# A helical minibinder against an archaeal exosome protein

The target is an exosome protein from the TACK group of archaea, possibly a single domain of it: MKSETALTERGAVVSSKPPIGYIEVRVFAHATEDPEKVLTAIRNLLPVEVGEGVVFRKTQLSGHHGNPIVLFEVKLTDKHLLPAVLQKIGAGLTRFDKEQLGCDIKMHLEKRNLFLRFDKQSAFQGKARFSQNDPIHFKVHFKDKSFEEIVVFCSDARLLP

The starting design is a minibinder of 63 residues: GEGEELLELLQYYEVLFQIRDEAVNMTEEEVREILREKIGEDKEKYIDLLIELYRKFKKQAQQ

In silico complex, binder last:
Amino acid sequence: MKSETALTERGAVVSSKPPIGYIEVRVFAHATEDPEKVLTAIRNLLPVEVGEGVVFRKTQLSGHHGNPIVLFEVKLTDKHLLPAVLQKIGAGLTRFDKEQLGCDIKMHLEKRNLFLRFDKQSAFQGKARFSQNDPIHFKVHFKDKSFEEIVVFCSDARLLP
Amino acid sequence: GEGEELLELLQYYEVLFQIRDEAVNMTEEEVREILREKIGEDKEKYIDLLIELYRKFKKQAQQ
């Protein structure tokens, strides 16, 4: 049994009112990248029970000079599992990244949406690290939460120091 | 260079994602104007690419 991870995930699900409405995850895969590795990187950021069931939408886009880019997206709507997604991320973040998010959390919030950006290479290796360049994008949509309540939720999920 | 232009394009796609919920209820022309305001009127080539994605969002919303 994954008792440590399972207990964390069960603890997050115990909330009687689901705080998160949905999580959208998206990433670009360039022509030079192996799409299976890019999708593995996303799954590594998710709890196993969430990641095993996801089916990505694939959208072909035109890049600069016509080079193909593929957009992979998934919308996670199983509300009782969504806090576990943030808790896994929080458990894996370095203290430096948690401090960085805490210092500029207002820059990550818009209209009850928390935006997190993760390094693709680190995620493929099983590590959660923030990145500005060509990241895996998470949009976490909170339901009926004030800015202060979202910050408390992030602290409880260990996304903050 | 080529990598810098790719990162610029990806940042502009992020702008479209941020307005996605509102944009699906707008006309294409309204969306173009918002994109011009947010990323610059001199970025028409990039705006054309963003509009390709907007059309897909709108088609998805009609289903």

Let's get our bearings on the target. Its strands present hydrophobic Phe28, Leu61, Ile69 and Leu71, alongside charged Arg26, Arg57, Glu73 and Arg117. Its loops contribute His30, the stretch from Ser62 to His65, Glu110, Lys111 and Asp134. The binder meets this surface with helices 1 and 3.

Nothing here is measured: every structure is a prediction, and every effect on binding is read from how the predicted interface is rated. Each step mutates the binder and compares the result with the current lead, the best design up to that point.

## The two helices against the strands

Step 1 is E5P+F17L+K56L. Binder Glu5 rests against target His64, Phe17 lies on target Arg26 and Leu71, and Lys56 touches target Thr59 while hydrogen bonding to the Gln60 backbone. The variant is predicted to bind far more weakly. The model cannot place it with confidence, so we have no new contacts to inspect. Proline may disturb helix 1, and the leucines give up a ring and a hydrogen bond, but we cannot separate these effects.

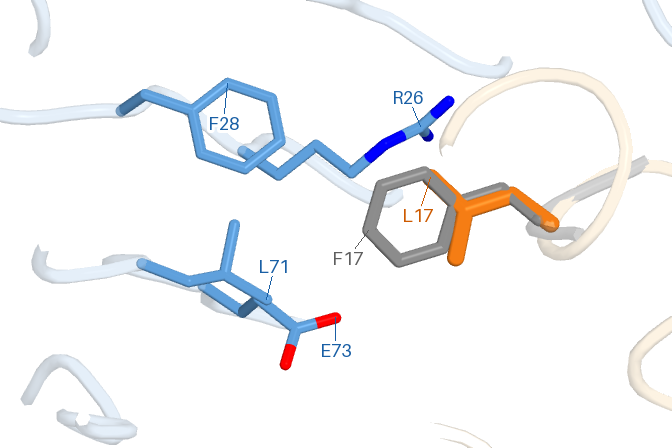
F17L, laid onto the earlier design's pose, near target Arg26, Phe28, Leu71 and Glu73; in the close-ups the old side chain is gray, the new one orange and the target's residues blue. Only one of the repeated predictions is pictured each time, with dashes for its possible hydrogen bonds; the discussion ignores those that don't recur across predictions.

Step 2, Y13F+R20A, changes a tyrosine that sits on target Phe28 and Leu61 and an arginine that forms a salt bridge with target Glu73. Predicted binding is weaker, with no reliable placement. Phenylalanine keeps the ring but drops the hydroxyl, and alanine cannot pair with an acid. Either loss could matter.

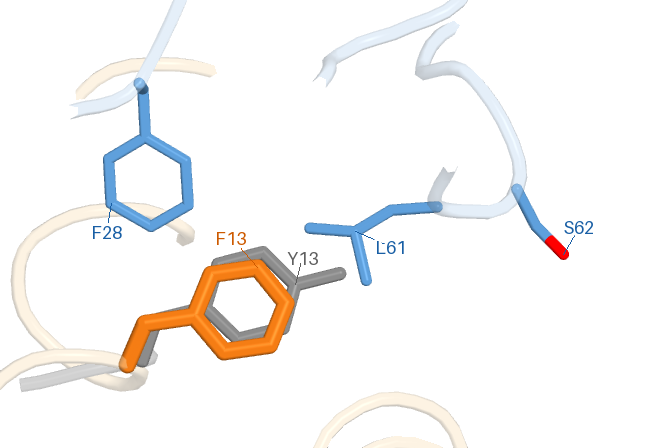
Y13F with target Phe28, Leu61 and Ser62.

In step 3 we have F17Q+D21L+E52Y. Besides Phe17, on target Arg26 and Leu71, this involves two peripheral residues: Asp21 grazes target Tyr22 and Lys139, and Glu52 grazes target Ser62. By the model, this variant is much less likely to bind, and its position is uncertain. Putting polar glutamine beside a target leucine looks costly, but it is only one suspect.

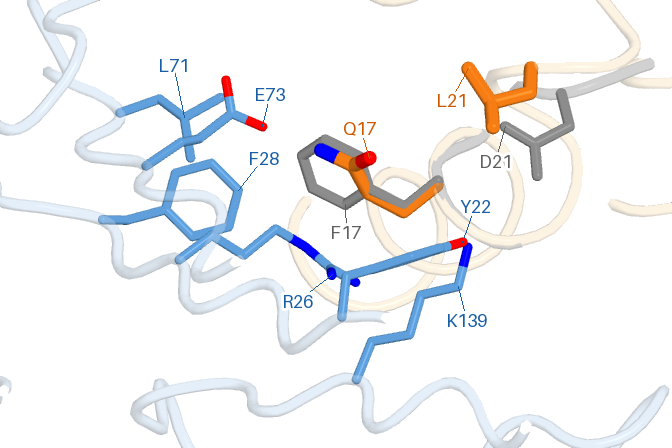
D21L and F17Q, laid onto the earlier design's pose, with target Tyr22, Arg26, Phe28, Leu71 and Lys139.

Step 4 takes E52Y alone, at that light contact with target Ser62. We get a design expected to be a far weaker binder, again without a dependable pose. So this mutation is enough to do the damage, and step 3 says little about its companions. The original contact hardly explains so large an effect; perhaps a ring does not fit beside the target loop.

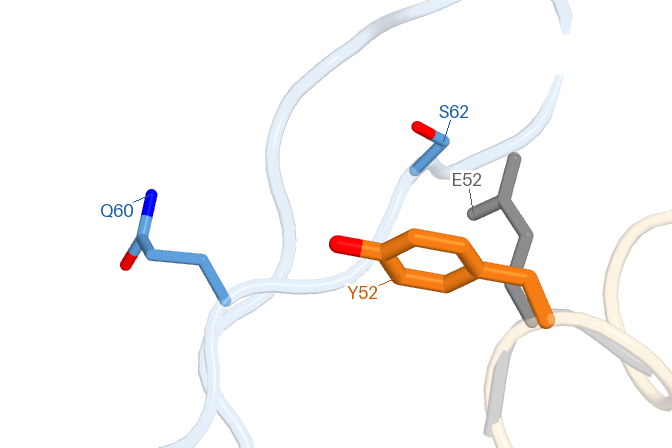
E52Y, laid onto the earlier design's pose, beside target Gln60 and Ser62.

## Around the rim of the site

Step 5 is Q18R, where the binder's glutamine leans on target Phe115. The variant is predicted to bind more tightly and becomes the current lead. Arg18 keeps that contact and adds a salt bridge to target Glu110, although it also comes near the like charge of target Arg117. Elsewhere, binder Leu10 now reaches target His30, and binder Phe17 reaches target Phe28. Arginine's long, charged side chain probably gains more from the acid than it pays in repulsion.

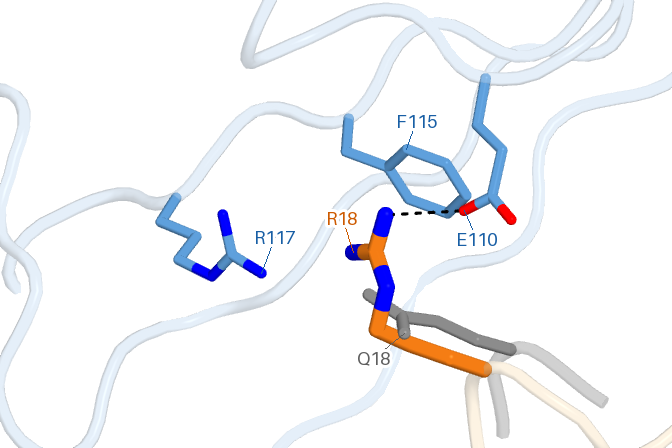
Q18R among target Glu110, Phe115 and Arg117.

For step 6, K45Q, we move to a helix 3 lysine that only brushes target His64. Predicted binding is essentially unchanged, and the lead stays. Glutamine brushes the same histidine, which suggests that the positive charge contributes little here.

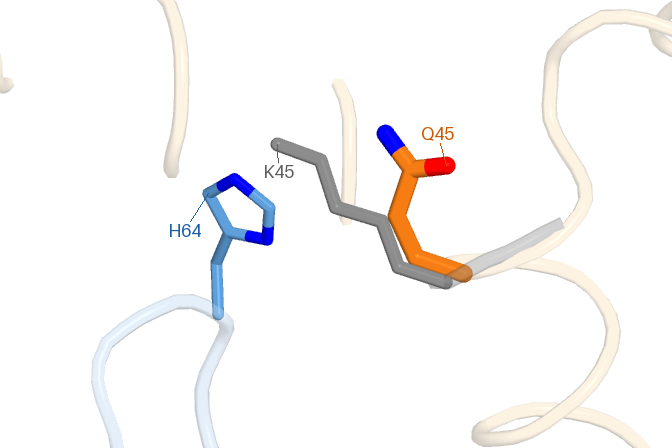
K45Q near target His64.

Step 7 is E14R. In the current lead, binder Glu14 lies against target His137. The mutant is much less likely to bind, by the model, which finds no convincing arrangement for it. Think about the neighborhood: target Arg26 and Arg117 are close by, and the binder now carries Arg18. Replacing an acid with another arginine plausibly concentrates too much positive charge.

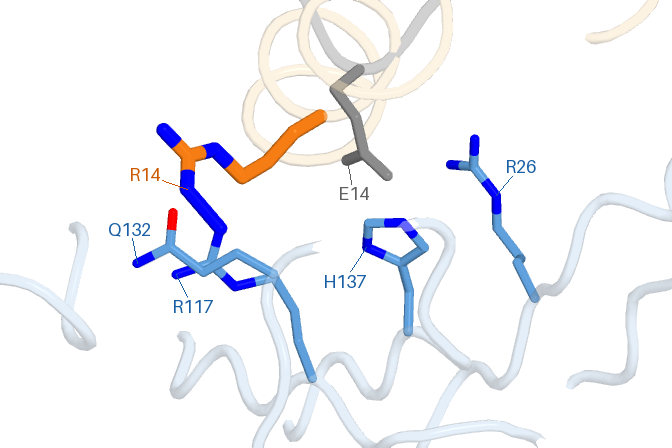
E14R with target Arg26, Arg117, Gln132 and His137.

## Helix 1 and its neighboring loops

Step 8, L10N, replaces a leucine nestled among target Phe28, His30 and Asp134. The result is expected to be a weaker binder. Asn10 instead touches target Pro135 and hydrogen bonds to His137, and the whole pose shifts. Binder Leu9 moves from target Gly63 to Phe28 and Ile69, binder Glu5 trades its hydrogen bond to target His65 for one to the His64 backbone, and binder Tyr13 leaves target Leu61. The leucine seems to hold the helix in register, and a new hydrogen bond does not make up for it.

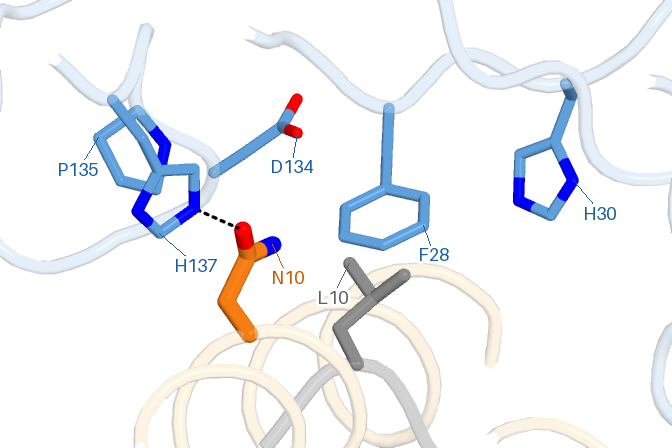
L10N with target Phe28, His30, Asp134, Pro135 and His137.

Step 9 is L6R+E14D. Binder Leu6 contacts target His30, and Glu14 contacts target His137. Predicted binding is stronger, and both mutations join the current lead. Arg6 stays against His30, hydrogen bonds to it and forms a salt bridge with target Asp134. Asp14 pairs with target Arg26, while binder Phe17 loses touch with target Phe28. Each new side chain finds an opposite charge, so either or both may account for the gain.

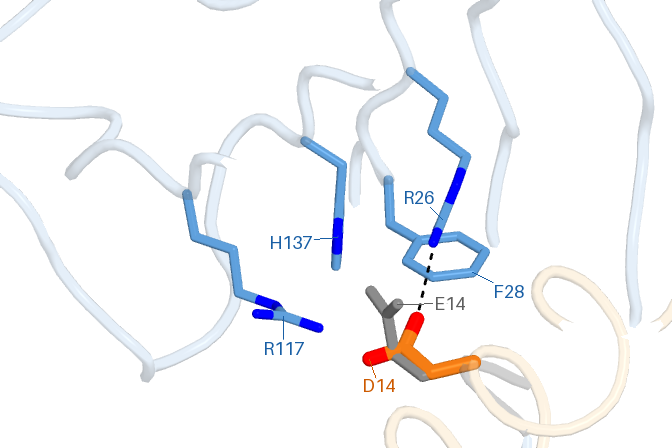
E14D with target Arg26, Phe28, Arg117 and His137.

Next is step 10, Y13V+D14M+R18Y. Binder Tyr13 covers target Phe28 and Leu61 and hydrogen bonds to the Ser62 backbone. Asp14 pairs with target Arg26, and Arg18 pairs with target Glu110 beside Phe115. The variant is predicted to bind far more weakly, and no trustworthy complex emerges. Shrinking the aromatic residue while neutralizing both charges probably removes too much, though we cannot apportion the loss.

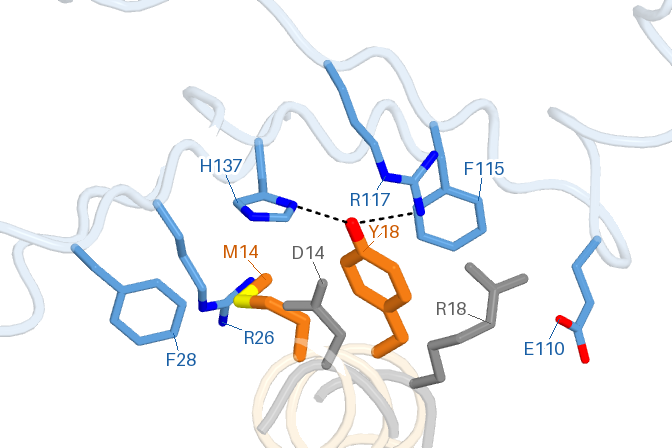
R18Y and D14M with target Arg26, Phe28, Glu110, Phe115, Arg117 and His137.

Step 11 brings E5L+L7Q+Y13E. Binder Glu5 touches target His64 and hydrogen bonds to His65, Leu7 skims target Asn133, and Tyr13 holds its place on target Phe28 and Leu61. Predicted binding is much weaker, with the pose unresolved. A carboxylate on that hydrophobic patch would be expensive to bury, which is a plausible cause, although the hydrogen bond from Glu5 goes too.

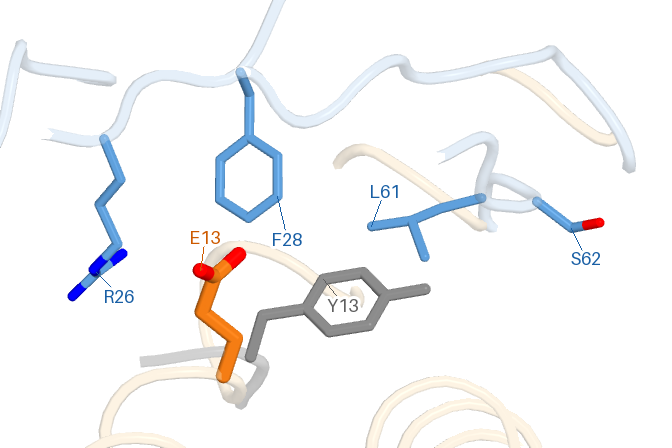
Y13E, laid onto the earlier design's pose, with target Arg26, Phe28, Leu61 and Ser62.

In step 12, E2M+K45E, binder Glu2 lies against target His65, and Lys45 has no consistent partner. The design is expected to bind about as well as the current lead, which we keep. Met2 makes only a glancing contact with His65, as Glu45 does with target His64. Both positions appear to be on the fringe of the interface.

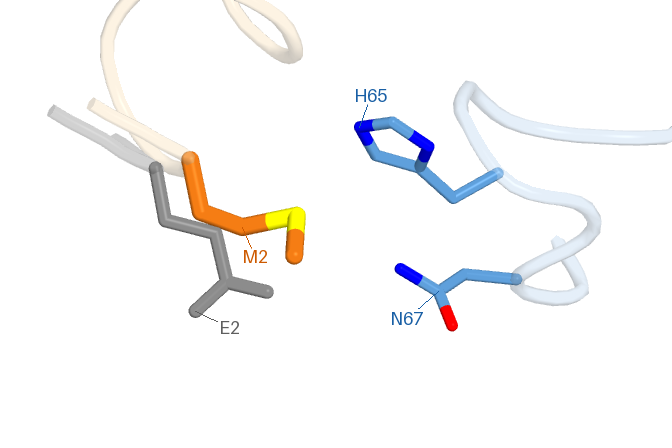
E2M near target His65 and Asn67.

## Helix 3 and the edge around target Leu61

Step 13 is L53I, at a leucine that presses against target Leu61. The model makes this variant far less likely to bind and cannot settle on a placement. Notice that the side chain has the same atoms. Isoleucine branches closer to the backbone and suits a helix less well, so shape is the likely issue.

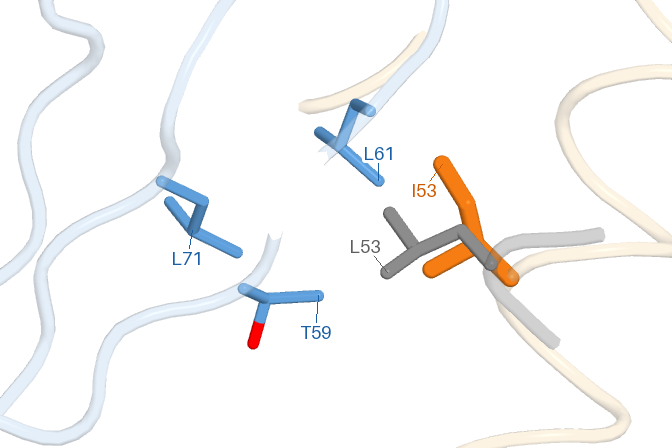
L53I with target Thr59, Leu61 and Leu71.

Step 14 combines R6W+E22P+Y46V. Binder Arg6 engages target His30 and Asp134, Glu22 forms a salt bridge with target Lys111, and Tyr46 rests on target His64. The combination is expected to be a much weaker binder, and its docking is unreliable. Lost charge pairs, a smaller side chain at 46 and a proline in helix 1 could all contribute.

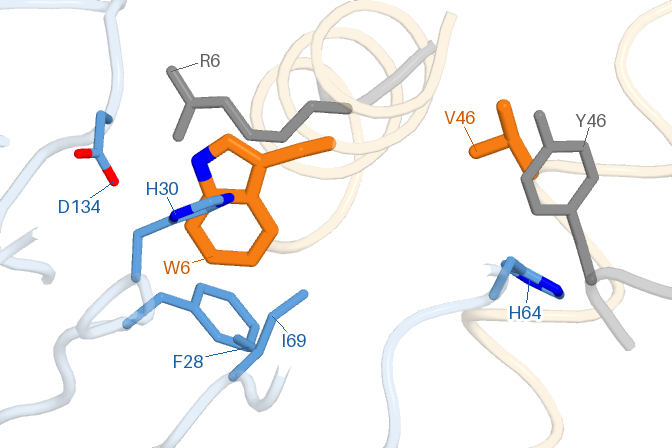
R6W and Y46V with target Phe28, His30, His64, Ile69 and Asp134.

Step 15 is K45E+D48N+K56Y. Binder Lys45 and Asp48 make no lasting contact with the target, while Lys56 touches target Thr59 and hydrogen bonds to the Gln60 backbone. This variant is predicted to bind far more tightly, and we carry all three mutations forward. Tyr56 lies across target Thr59 and Leu61, whereas Glu45 just grazes target His64 and Asn48 remains unengaged.

The neighbors adjust as well. Binder Tyr13 gains target Ile69 and gives up its hydrogen bond to the Ser62 backbone, binder Leu49 meets target Gly63, and binder Glu52 meets target Leu61. A ring extending the hydrophobic cover is the most natural explanation, especially as K45E was part of a neutral pair earlier. Still, K56Y is not tested alone.

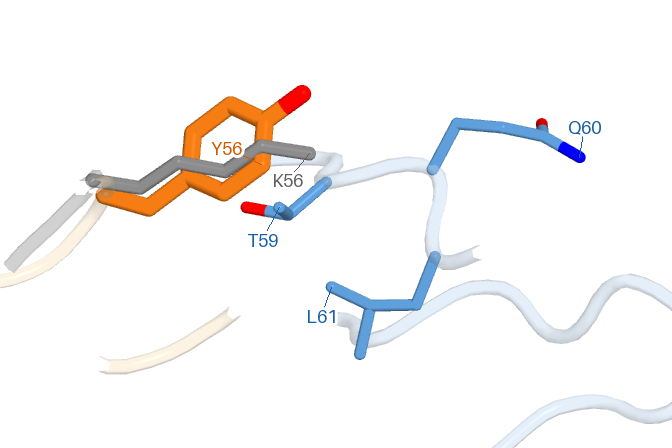
K56Y with target Thr59, Gln60 and Leu61.

## Within the binder and along its contact face

Step 16, L50I, concerns a helix 3 leucine with no regular target partner. Predicted binding is much weaker. Ile50 has no partner either, but binder Leu9 loses target Gly63, and binder Arg20 moves away from the like charge of target Arg57. These changes explain little. The branched side chain may alter how the binder's own helices fit together.

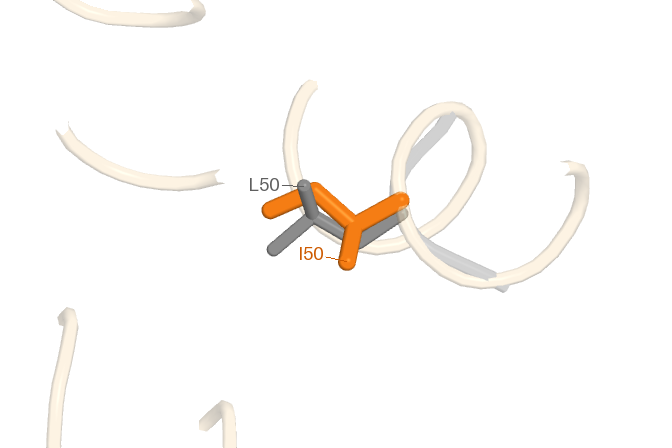
L50I, with no target residue close enough to be drawn.

Step 17 is E2M+E41A+Y54W. Binder Glu2 now brushes target Asn67, while Glu41, in a loop, and Tyr54 have no steady hold on the target. By the model, the variant is far less likely to bind. None of the new side chains engages the target, and binder Tyr13 loses target Leu61. Since E2M was tolerated in step 12, an indirect effect from one of the other mutations seems more likely.

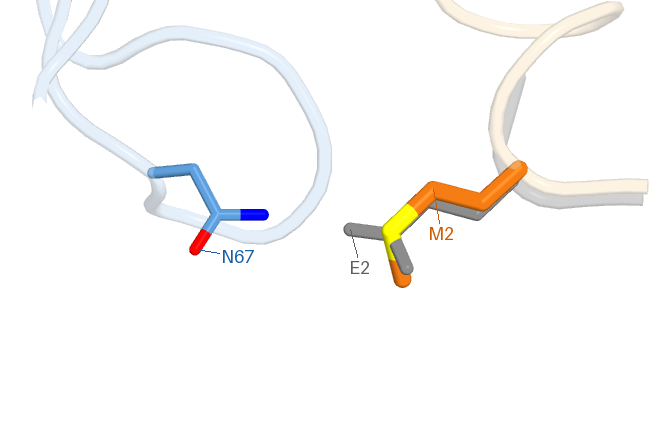
E2M near target Asn67.

With step 18, E22L+Q60D, we change the binder's salt bridge partner for target Lys111 and a glutamine lying against target Arg57. The variant is predicted to bind much more weakly and has no credible pose. Leucine cannot keep the charge pair. Aspartate might seem a match for Arg57, but it is short, and target Glu73 is also nearby. Either mutation could be responsible.

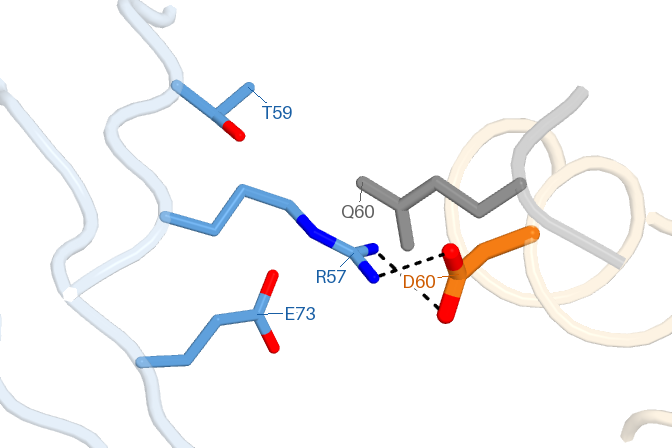
Q60D with target Arg57, Thr59 and Glu73.

Step 19 is F17L+R18D+Y56K. In the current lead, binder Phe17 contacts target Arg26, Phe28 and Leu71. Arg18 pairs with target Glu110, close to Arg117, and Tyr56 covers target Thr59 and Leu61. The result is expected to be a weaker binder. Leu17 keeps the same neighbors, Asp18 forms salt bridges with target Arg26 and Arg117 and a hydrogen bond to His137, and Lys56 recovers its bond to the target Gln60 backbone.

Elsewhere, binder Leu7 gains target Asn133, Asp14 gains target Phe28, and Tyr13 returns to the target Ser62 backbone. But Tyr13 loses target Ile69, Leu49 loses target Gly63, and Glu22 loses target Lys111. Much of step 15's rearrangement is undone, which fits a role for Tyr56 without proving it.

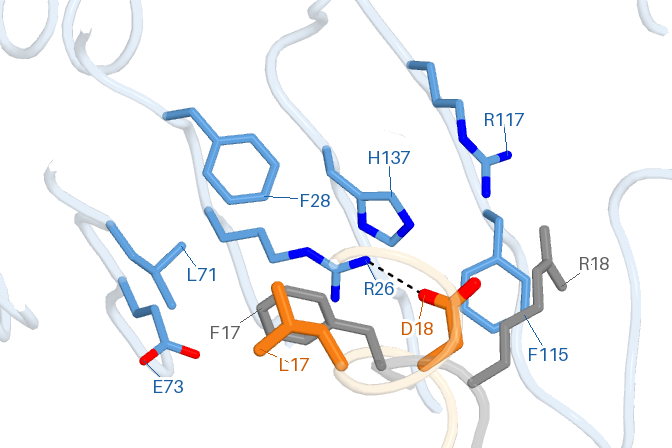
F17L and R18D with target Arg26, Phe28, Leu71, Phe115, Arg117 and His137.

## What this surface asks of a binder

The best design overall comes from step 15 and carries L6R+E14D+Q18R+K45E+D48N+K56Y. It is predicted to bind far more tightly than the start, with a confidently modelled interface.

Its sequence is: GEGEERLELLQYYDVLFRIRDEAVNMTEEEVREILREKIGEDKEEYINLLIELYRYFKKQAQQ

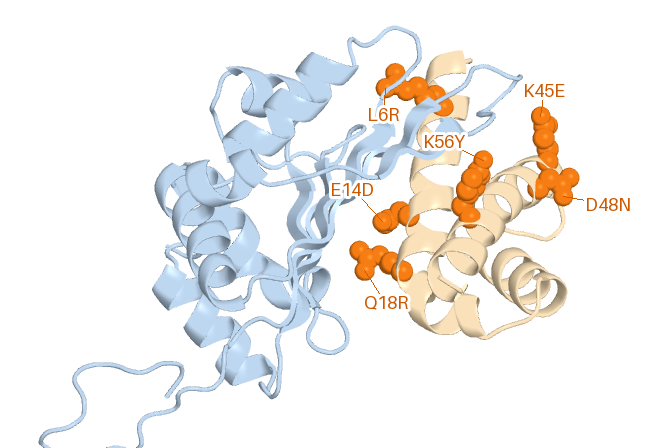
The whole final complex, with the target pale blue, the binder pale orange and the side chains that differ from the start as orange spheres.

So what do the predictions favor? At the center, they favor hydrophobic side chains of the right shape. Binder Leu10, Tyr13 and Phe17 gather around target Phe28, and Tyr13, Leu53 and Tyr56 around target Leu61. The evidence is most direct for the leucines, because the aromatic residues change only alongside other mutations.

Around that center, they favor matched charges on the binder: arginine at 6 for target Asp134, aspartate at 14 for target Arg26 and Arg117, and arginine at 18 for target Glu110. Binder Arg20, Asp21 and Glu22 pair with target Glu73, Lys139 and Lys111, though their separate contributions are untested. Binder Glu52 ends up hydrogen bonded to target Ser62, while positions 2 and 45 appear tolerant.

The predictions argue against asparagine at binder position 10, arginine at 14, tyrosine at 52, and isoleucine at 50 or 53. Extra polar contacts do not appear to compensate for disturbed hydrophobic packing, so keep that center and the helices supporting it intact, and match charges around it.